User: The target is a Type VII secretion protein from Streptococcus, possibly one domain of it.

Target sequence: MKIITVGIKWREQIYDLKLPTQVSFKRVKELICESFSMMNQELPSHFDLQVTNKSIVFYDDDQIADFPLGNGDQLEIVGRKK

Starting nanobody, numbered sequentially: QVQLQESGGGLVQAGGSLRLSCAASGRTSSLKVMGWFRQAPGKEREFVAAINWGSGNTYDADSVKGRFAISRDNAKNTVYLQMNSLKPEDTAVYYCAAVNAYQGARGREFYDYWGQGTQVTVSS

Advisor: All structures here are modeled, so every effect on binding is a prediction rather than a measurement.

User: What does G104R+D112S do to the nanobody?

Advisor: Predicted binding is much weaker than for the starting design, our first reference. In CDR3, Gly104 makes a backbone hydrogen bond to target Ser35, and Asp112 a salt bridge with target Lys18. The candidate has no reliable pose, but arginine may crowd the loop, and serine cannot supply the negative charge.

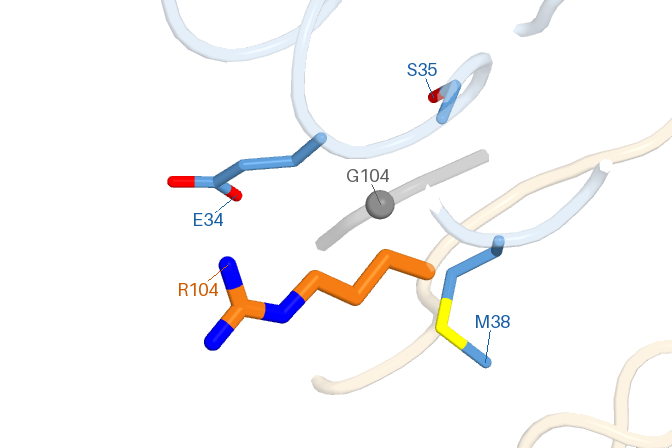
G104R overlaid on the reference pose near target Glu34, Ser35 and Met38, with the old side chain gray, the new orange and target residues blue. These views use one predicted model apiece and draw its polar contacts as dashes; the text follows the consensus of the predictions, so the two can differ.

User: And V99A+R106K?

Advisor: Predicted affinity falls sharply. Val99 packs against target Lys18, while Arg106 has no steady partner. Alanine may be too short to cover the lysine's hydrocarbon stem, though the new placement is uncertain.

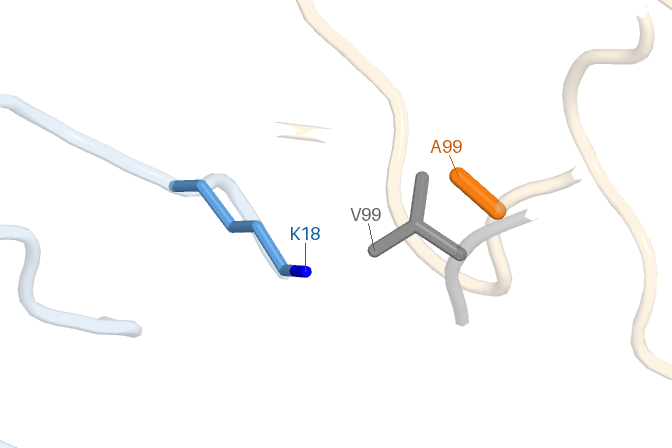
V99A beside target Lys18.

User: How does N52D+A101R fare?

Advisor: It is a poorer predicted binder, with no dependable pose. Asn52 in CDR2 rests on target Met38, and Ala101 on target Asp16 and Leu17. Both mutations bring charge to packing sites, which may be costly.

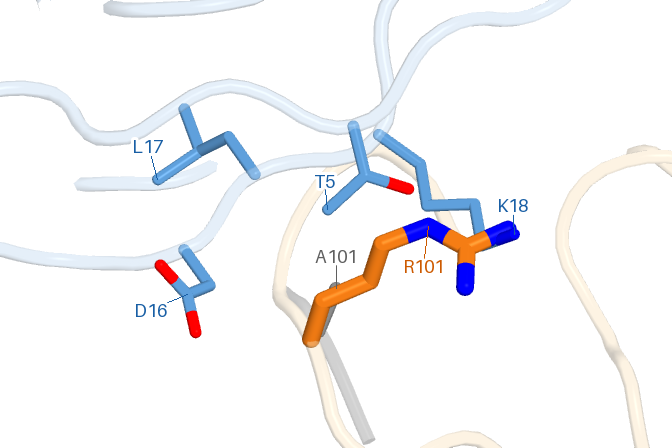
A101R overlaid on the reference pose near target Thr5, Asp16, Leu17 and Lys18.

User: What about L31N+K32V+Q103F+A105G?

Advisor: This is predicted to impair binding. The two CDR1 residues have no steady target contact, Gln103 grazes target Lys18 and Ser35, and Ala105 grazes target Leu31. Such light contacts do not explain the result, and the new pose is unresolved.

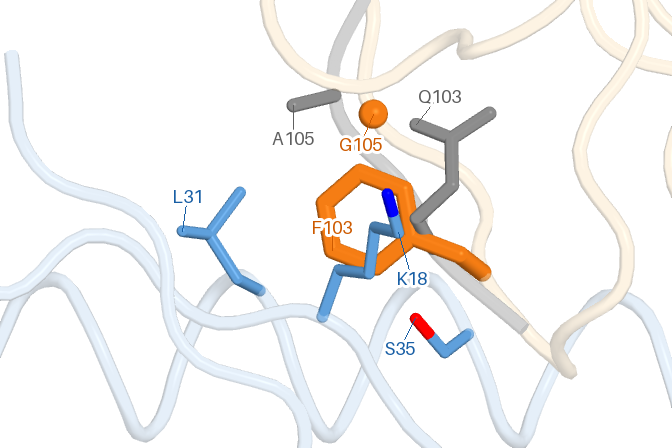
Q103F and A105G with target Lys18, Leu31 and Ser35.

User: Q103Y+E109W?

Advisor: The candidate is predicted to bind far more weakly. Glu109 lies against target Ile3, and Gln103 is only lightly engaged. Two large rings may be hard to accommodate, but no convincing pose emerges to show that.

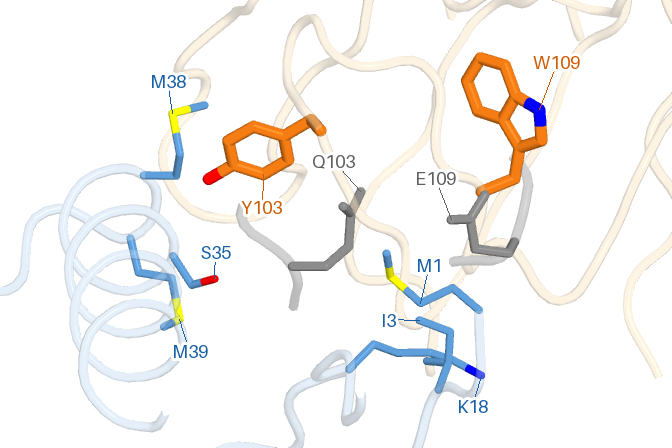
E109W and Q103Y overlaid on the reference pose near target Met1, Ile3, Lys18, Ser35, Met38 and Met39.

User: What happens with N100D+Q103F+A105G+F110L?

Advisor: Predicted affinity rises, making this the reference. Gly105 gains a backbone hydrogen bond to target Glu34. Position 110 trades packing on target Ile3 and Pro20 for a backbone hydrogen bond to Lys18. Asp100 stays unengaged, and Phe103 still only grazes the target.

Meanwhile, Asn52 loses its packing on target Met38, Ala101 its packing on Leu17, and Gly104 its bond to Ser35. The new bonds may outweigh these losses, but Q103F+A105G also appears in a poorer predicted binder, so context matters.

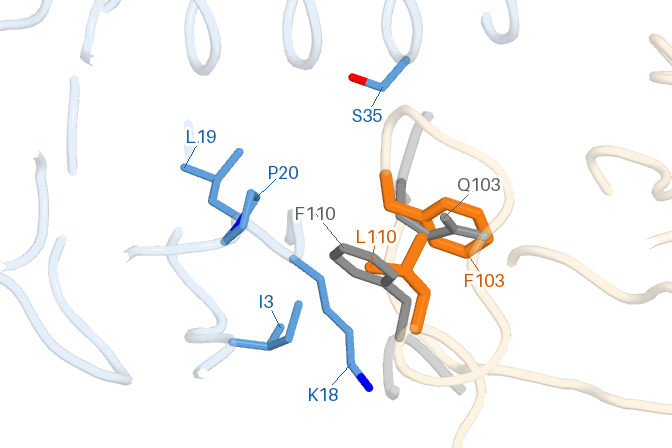
F110L and Q103F with target Ile3, Lys18, Leu19, Pro20 and Ser35.

User: From there, S55R+Y102F+F103Y+L110R?

Advisor: Predicted binding is far weaker, and the placement unclear. Ser55 hydrogen-bonds to the backbone of target Met38 and packs on Met39. Tyr102 pairs backbone to backbone with target Asp16 and Lys18, which phenylalanine could still do. The arginines are plausible culprits: one replaces a compact serine, the other brings positive charge near target Lys18.

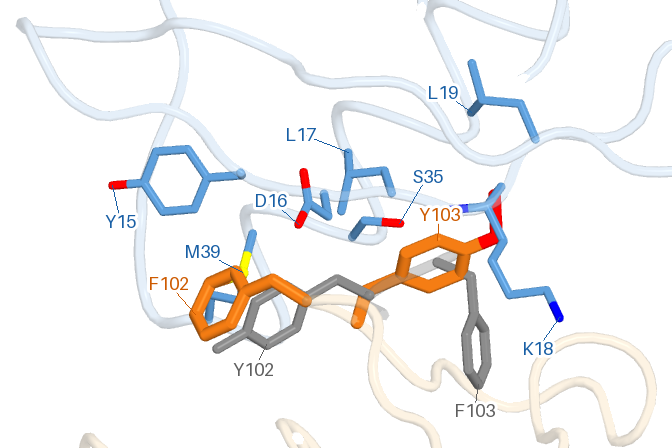
Y102F and F103Y with target Tyr15, Asp16, Leu17, Lys18, Leu19, Ser35 and Met39.

User: How about S55A+T58I?

Advisor: This is predicted to impair binding severely. Alanine lacks the hydroxyl with which Ser55 can bond to the backbone of target Met38, whereas Thr58 only brushes that residue. The lost bond is a likely cause, unconfirmed without a trustworthy pose.

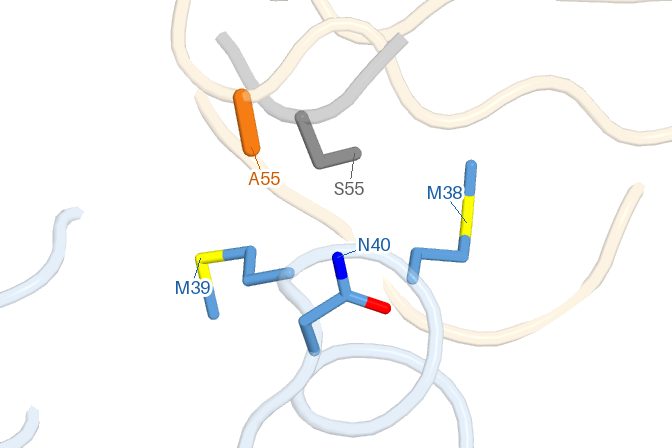
S55A with target Met38, Met39 and Asn40.

User: And N52F+D100N?

Advisor: It is a better predicted binder and becomes the reference. Where Asn52 skims target Met38 and Met39, Phe52 packs against both, and an aromatic ring suits their flexible, nonpolar side chains. Phe103 also gains a backbone hydrogen bond to target Ser35. The restored Asn100 has no steady contact, so the ring is the likelier contributor.

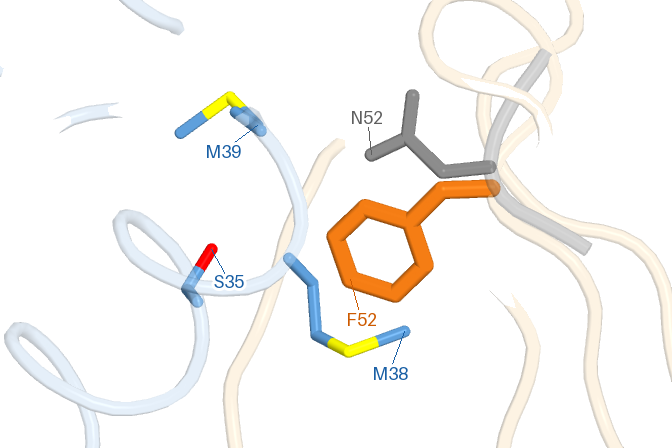
N52F with target Ser35, Met38 and Met39.

User: What does L31N+F52N+R108S+L110F do?

Advisor: Predicted affinity drops steeply. Phe110 packs on target Ile3, Lys18 and Pro20, whereas Leu110 in the reference packs only on Ile3, but the backbone bond to Lys18 disappears. Asn52 again merely skims the target methionines, and Phe103 loses its bond to target Ser35. Asn31 just reaches target Asp16, and position 108 stays unengaged. The losses apparently outweigh the added packing.

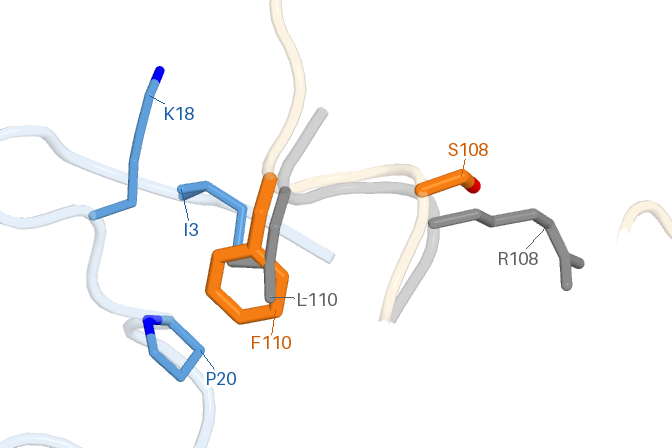
L110F and R108S with target Ile3, Lys18 and Pro20.

User: S55N+N57D+Y59R+D112N?

Advisor: This is a much poorer predicted binder, with no settled pose. Ser55, Asn57 and Tyr59 all engage target Met38, and Asn57 also hydrogen-bonds to target Asn40. Aspartate cannot donate hydrogen bonds as asparagine does, and Asn112 lacks the charge to pair with target Lys18, so both regions may suffer.

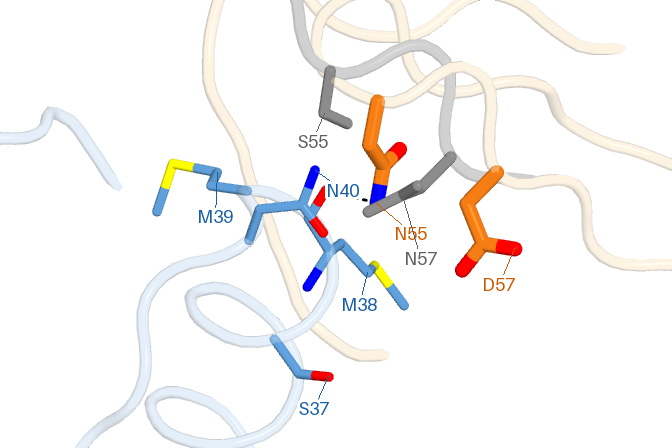
S55N and N57D with target Ser37, Met38, Met39 and Asn40.

User: What of S55D+T58I+G105Y+D112I?

Advisor: Predicted binding weakens greatly. These mutations put at risk Ser55's bond to target Met38, Gly105's bond to target Glu34 and Asp112's salt bridge. With the pose undetermined, their shares cannot be separated.

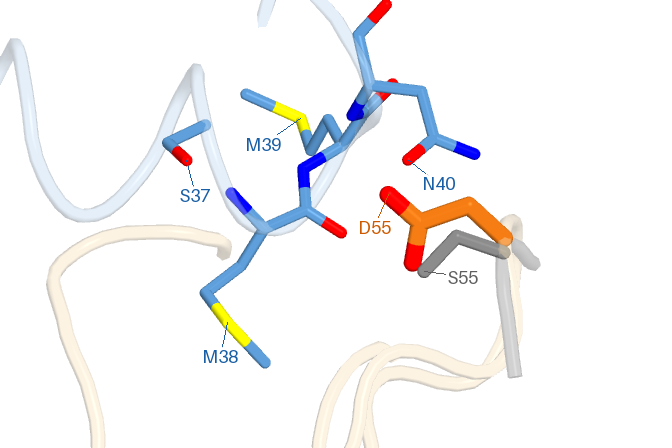
S55D overlaid on the reference pose near target Ser37, Met38, Met39 and Asn40.

User: And F52N+A101V?

Advisor: It is predicted to bind much more weakly. The ring covering target Met38 and Met39 is gone, and branched valine may crowd the spot where Ala101 meets target Asp16. Neither effect can be checked against a firm pose.

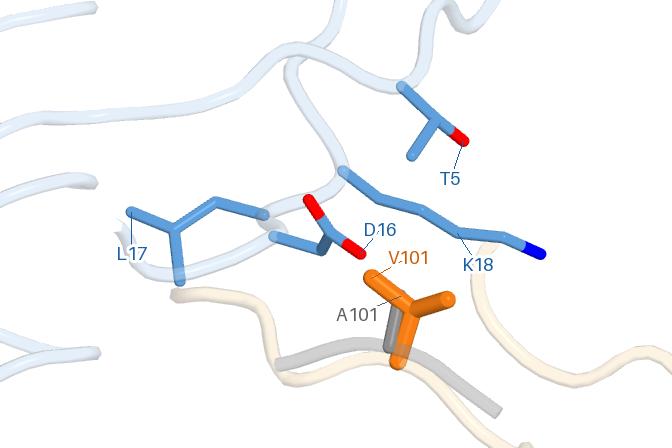
A101V with target Thr5, Asp16, Leu17 and Lys18.

User: How does Y59I+Y102N+G104Y+D112T compare?

Advisor: Predicted affinity falls a long way, and the binder finds no clear position. Tyr59 packs on target Met38, and Tyr102 on target Leu17 and Met39, surfaces that smaller side chains may cover poorly. Tyr104 adds bulk near the target helix, and Thr112 cannot form the salt bridge.

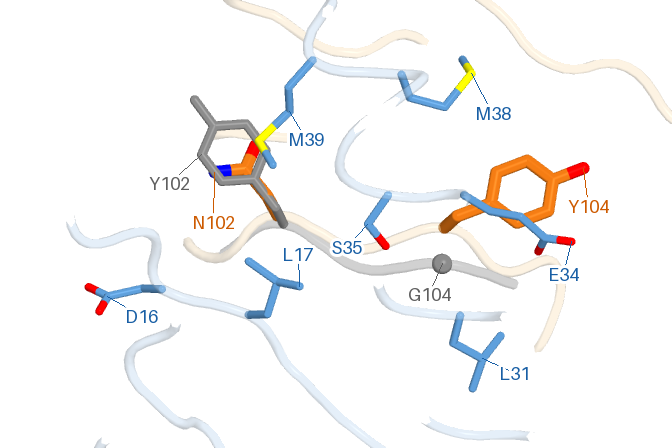
Y102N and G104Y with target Asp16, Leu17, Leu31, Glu34, Ser35, Met38 and Met39.

User: What about F103I+L110F?

Advisor: The pair is predicted to improve binding and is carried forward as the reference. Phe110 extends the packing from target Ile3 to Lys18, Leu19 and Pro20, this time keeping the backbone bond to Lys18. Ile103 retains the backbone bond to target Ser35, and Gly104 gains one with the backbone of Lys18. The broad ring seems useful when the surrounding bonds survive, though neither mutation is tested alone.

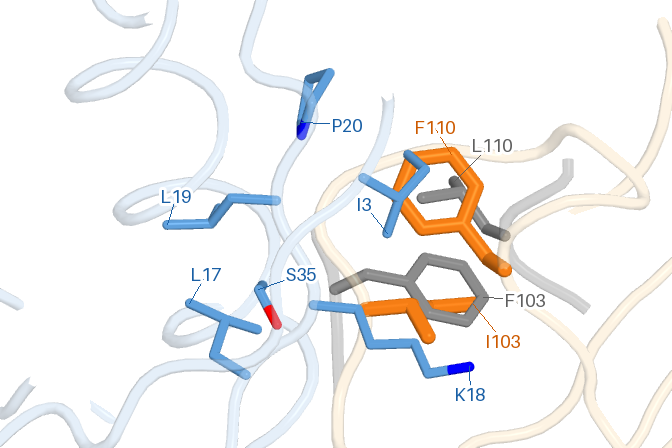
L110F and F103I with target Ile3, Leu17, Lys18, Leu19, Pro20 and Ser35.

User: F52I+F110D?

Advisor: Predicted binding is far weaker, without a credible pose. Phe52 now covers target Ser35 as well as both methionines, and isoleucine offers less surface. Aspartate puts charge on the largely nonpolar patch beneath Phe110, probably a poor match despite nearby target Lys18.

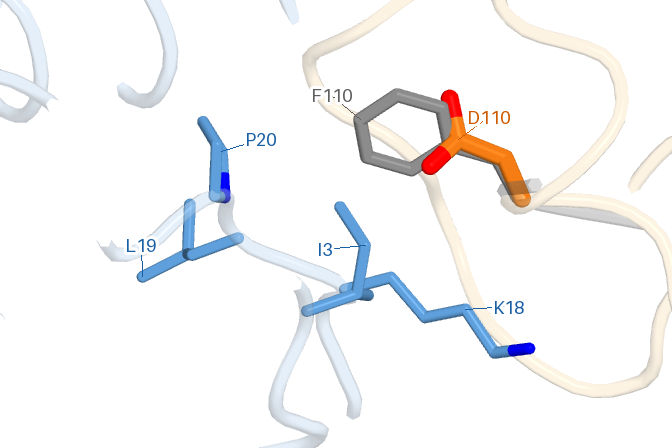
F110D with target Ile3, Lys18, Leu19 and Pro20.

User: And S55D+F110P?

Advisor: This candidate is a far poorer predicted binder. Aspartate cannot replace Ser55 as a donor to the backbone of target Met38, while proline removes Phe110's aromatic surface and constrains the loop. The pose is unreliable, so both explanations are inferences.

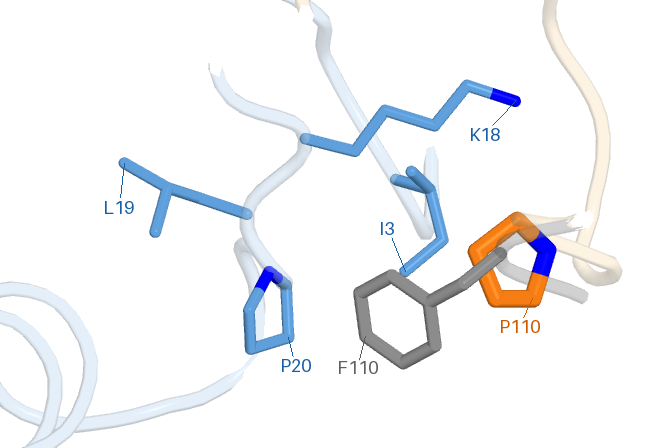
F110P overlaid on the reference pose near target Ile3, Lys18, Leu19 and Pro20.

User: Which design is best overall, and what does this target want?

Advisor: The F103I+L110F candidate leads, with a confidently modeled interface and much stronger predicted binding than the start. Its net mutations are N52F+Q103I+A105G.

Final sequence: QVQLQESGGGLVQAGGSLRLSCAASGRTSSLKVMGWFRQAPGKEREFVAAIFWGSGNTYDADSVKGRFAISRDNAKNTVYLQMNSLKPEDTAVYYCAAVNAYIGGRGREFYDYWGQGTQVTVSS

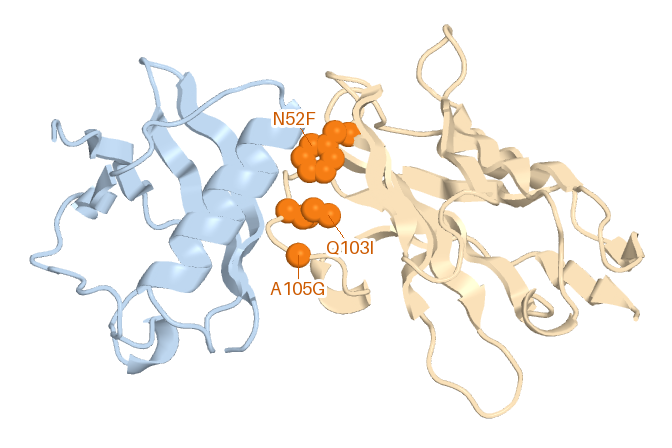
The final complex, with the target pale blue, the binder pale orange and side chains that differ from the start as orange spheres.

The predictions favor a CDR2 that surrounds target Met38 and Met39, with aromatic Phe52 and Tyr59 for packing and small, neutral Ser55 and Asn57 for hydrogen bonds.

In CDR3, they favor backbone bonds from Tyr102 and Gly104 to the target's Asp16–Lys18 strand, and from Ile103 to target Ser35. Tyr102's ring covers target Tyr15, Leu17 and Met39, while positions 101, 104 and 105 stay small. Position 110 suits a hydrophobic side chain, with phenylalanine covering target Ile3 and Lys18 through Pro20. Val99 packs on target Lys18, and acidic Asp112 pairs with its charge.

They argue against replacing Ser55 or Asp112, shrinking Phe52, enlarging the small CDR3 residues, or placing charge or proline at 110. Because every candidate combines mutations, these preferences are patterns rather than isolated effects.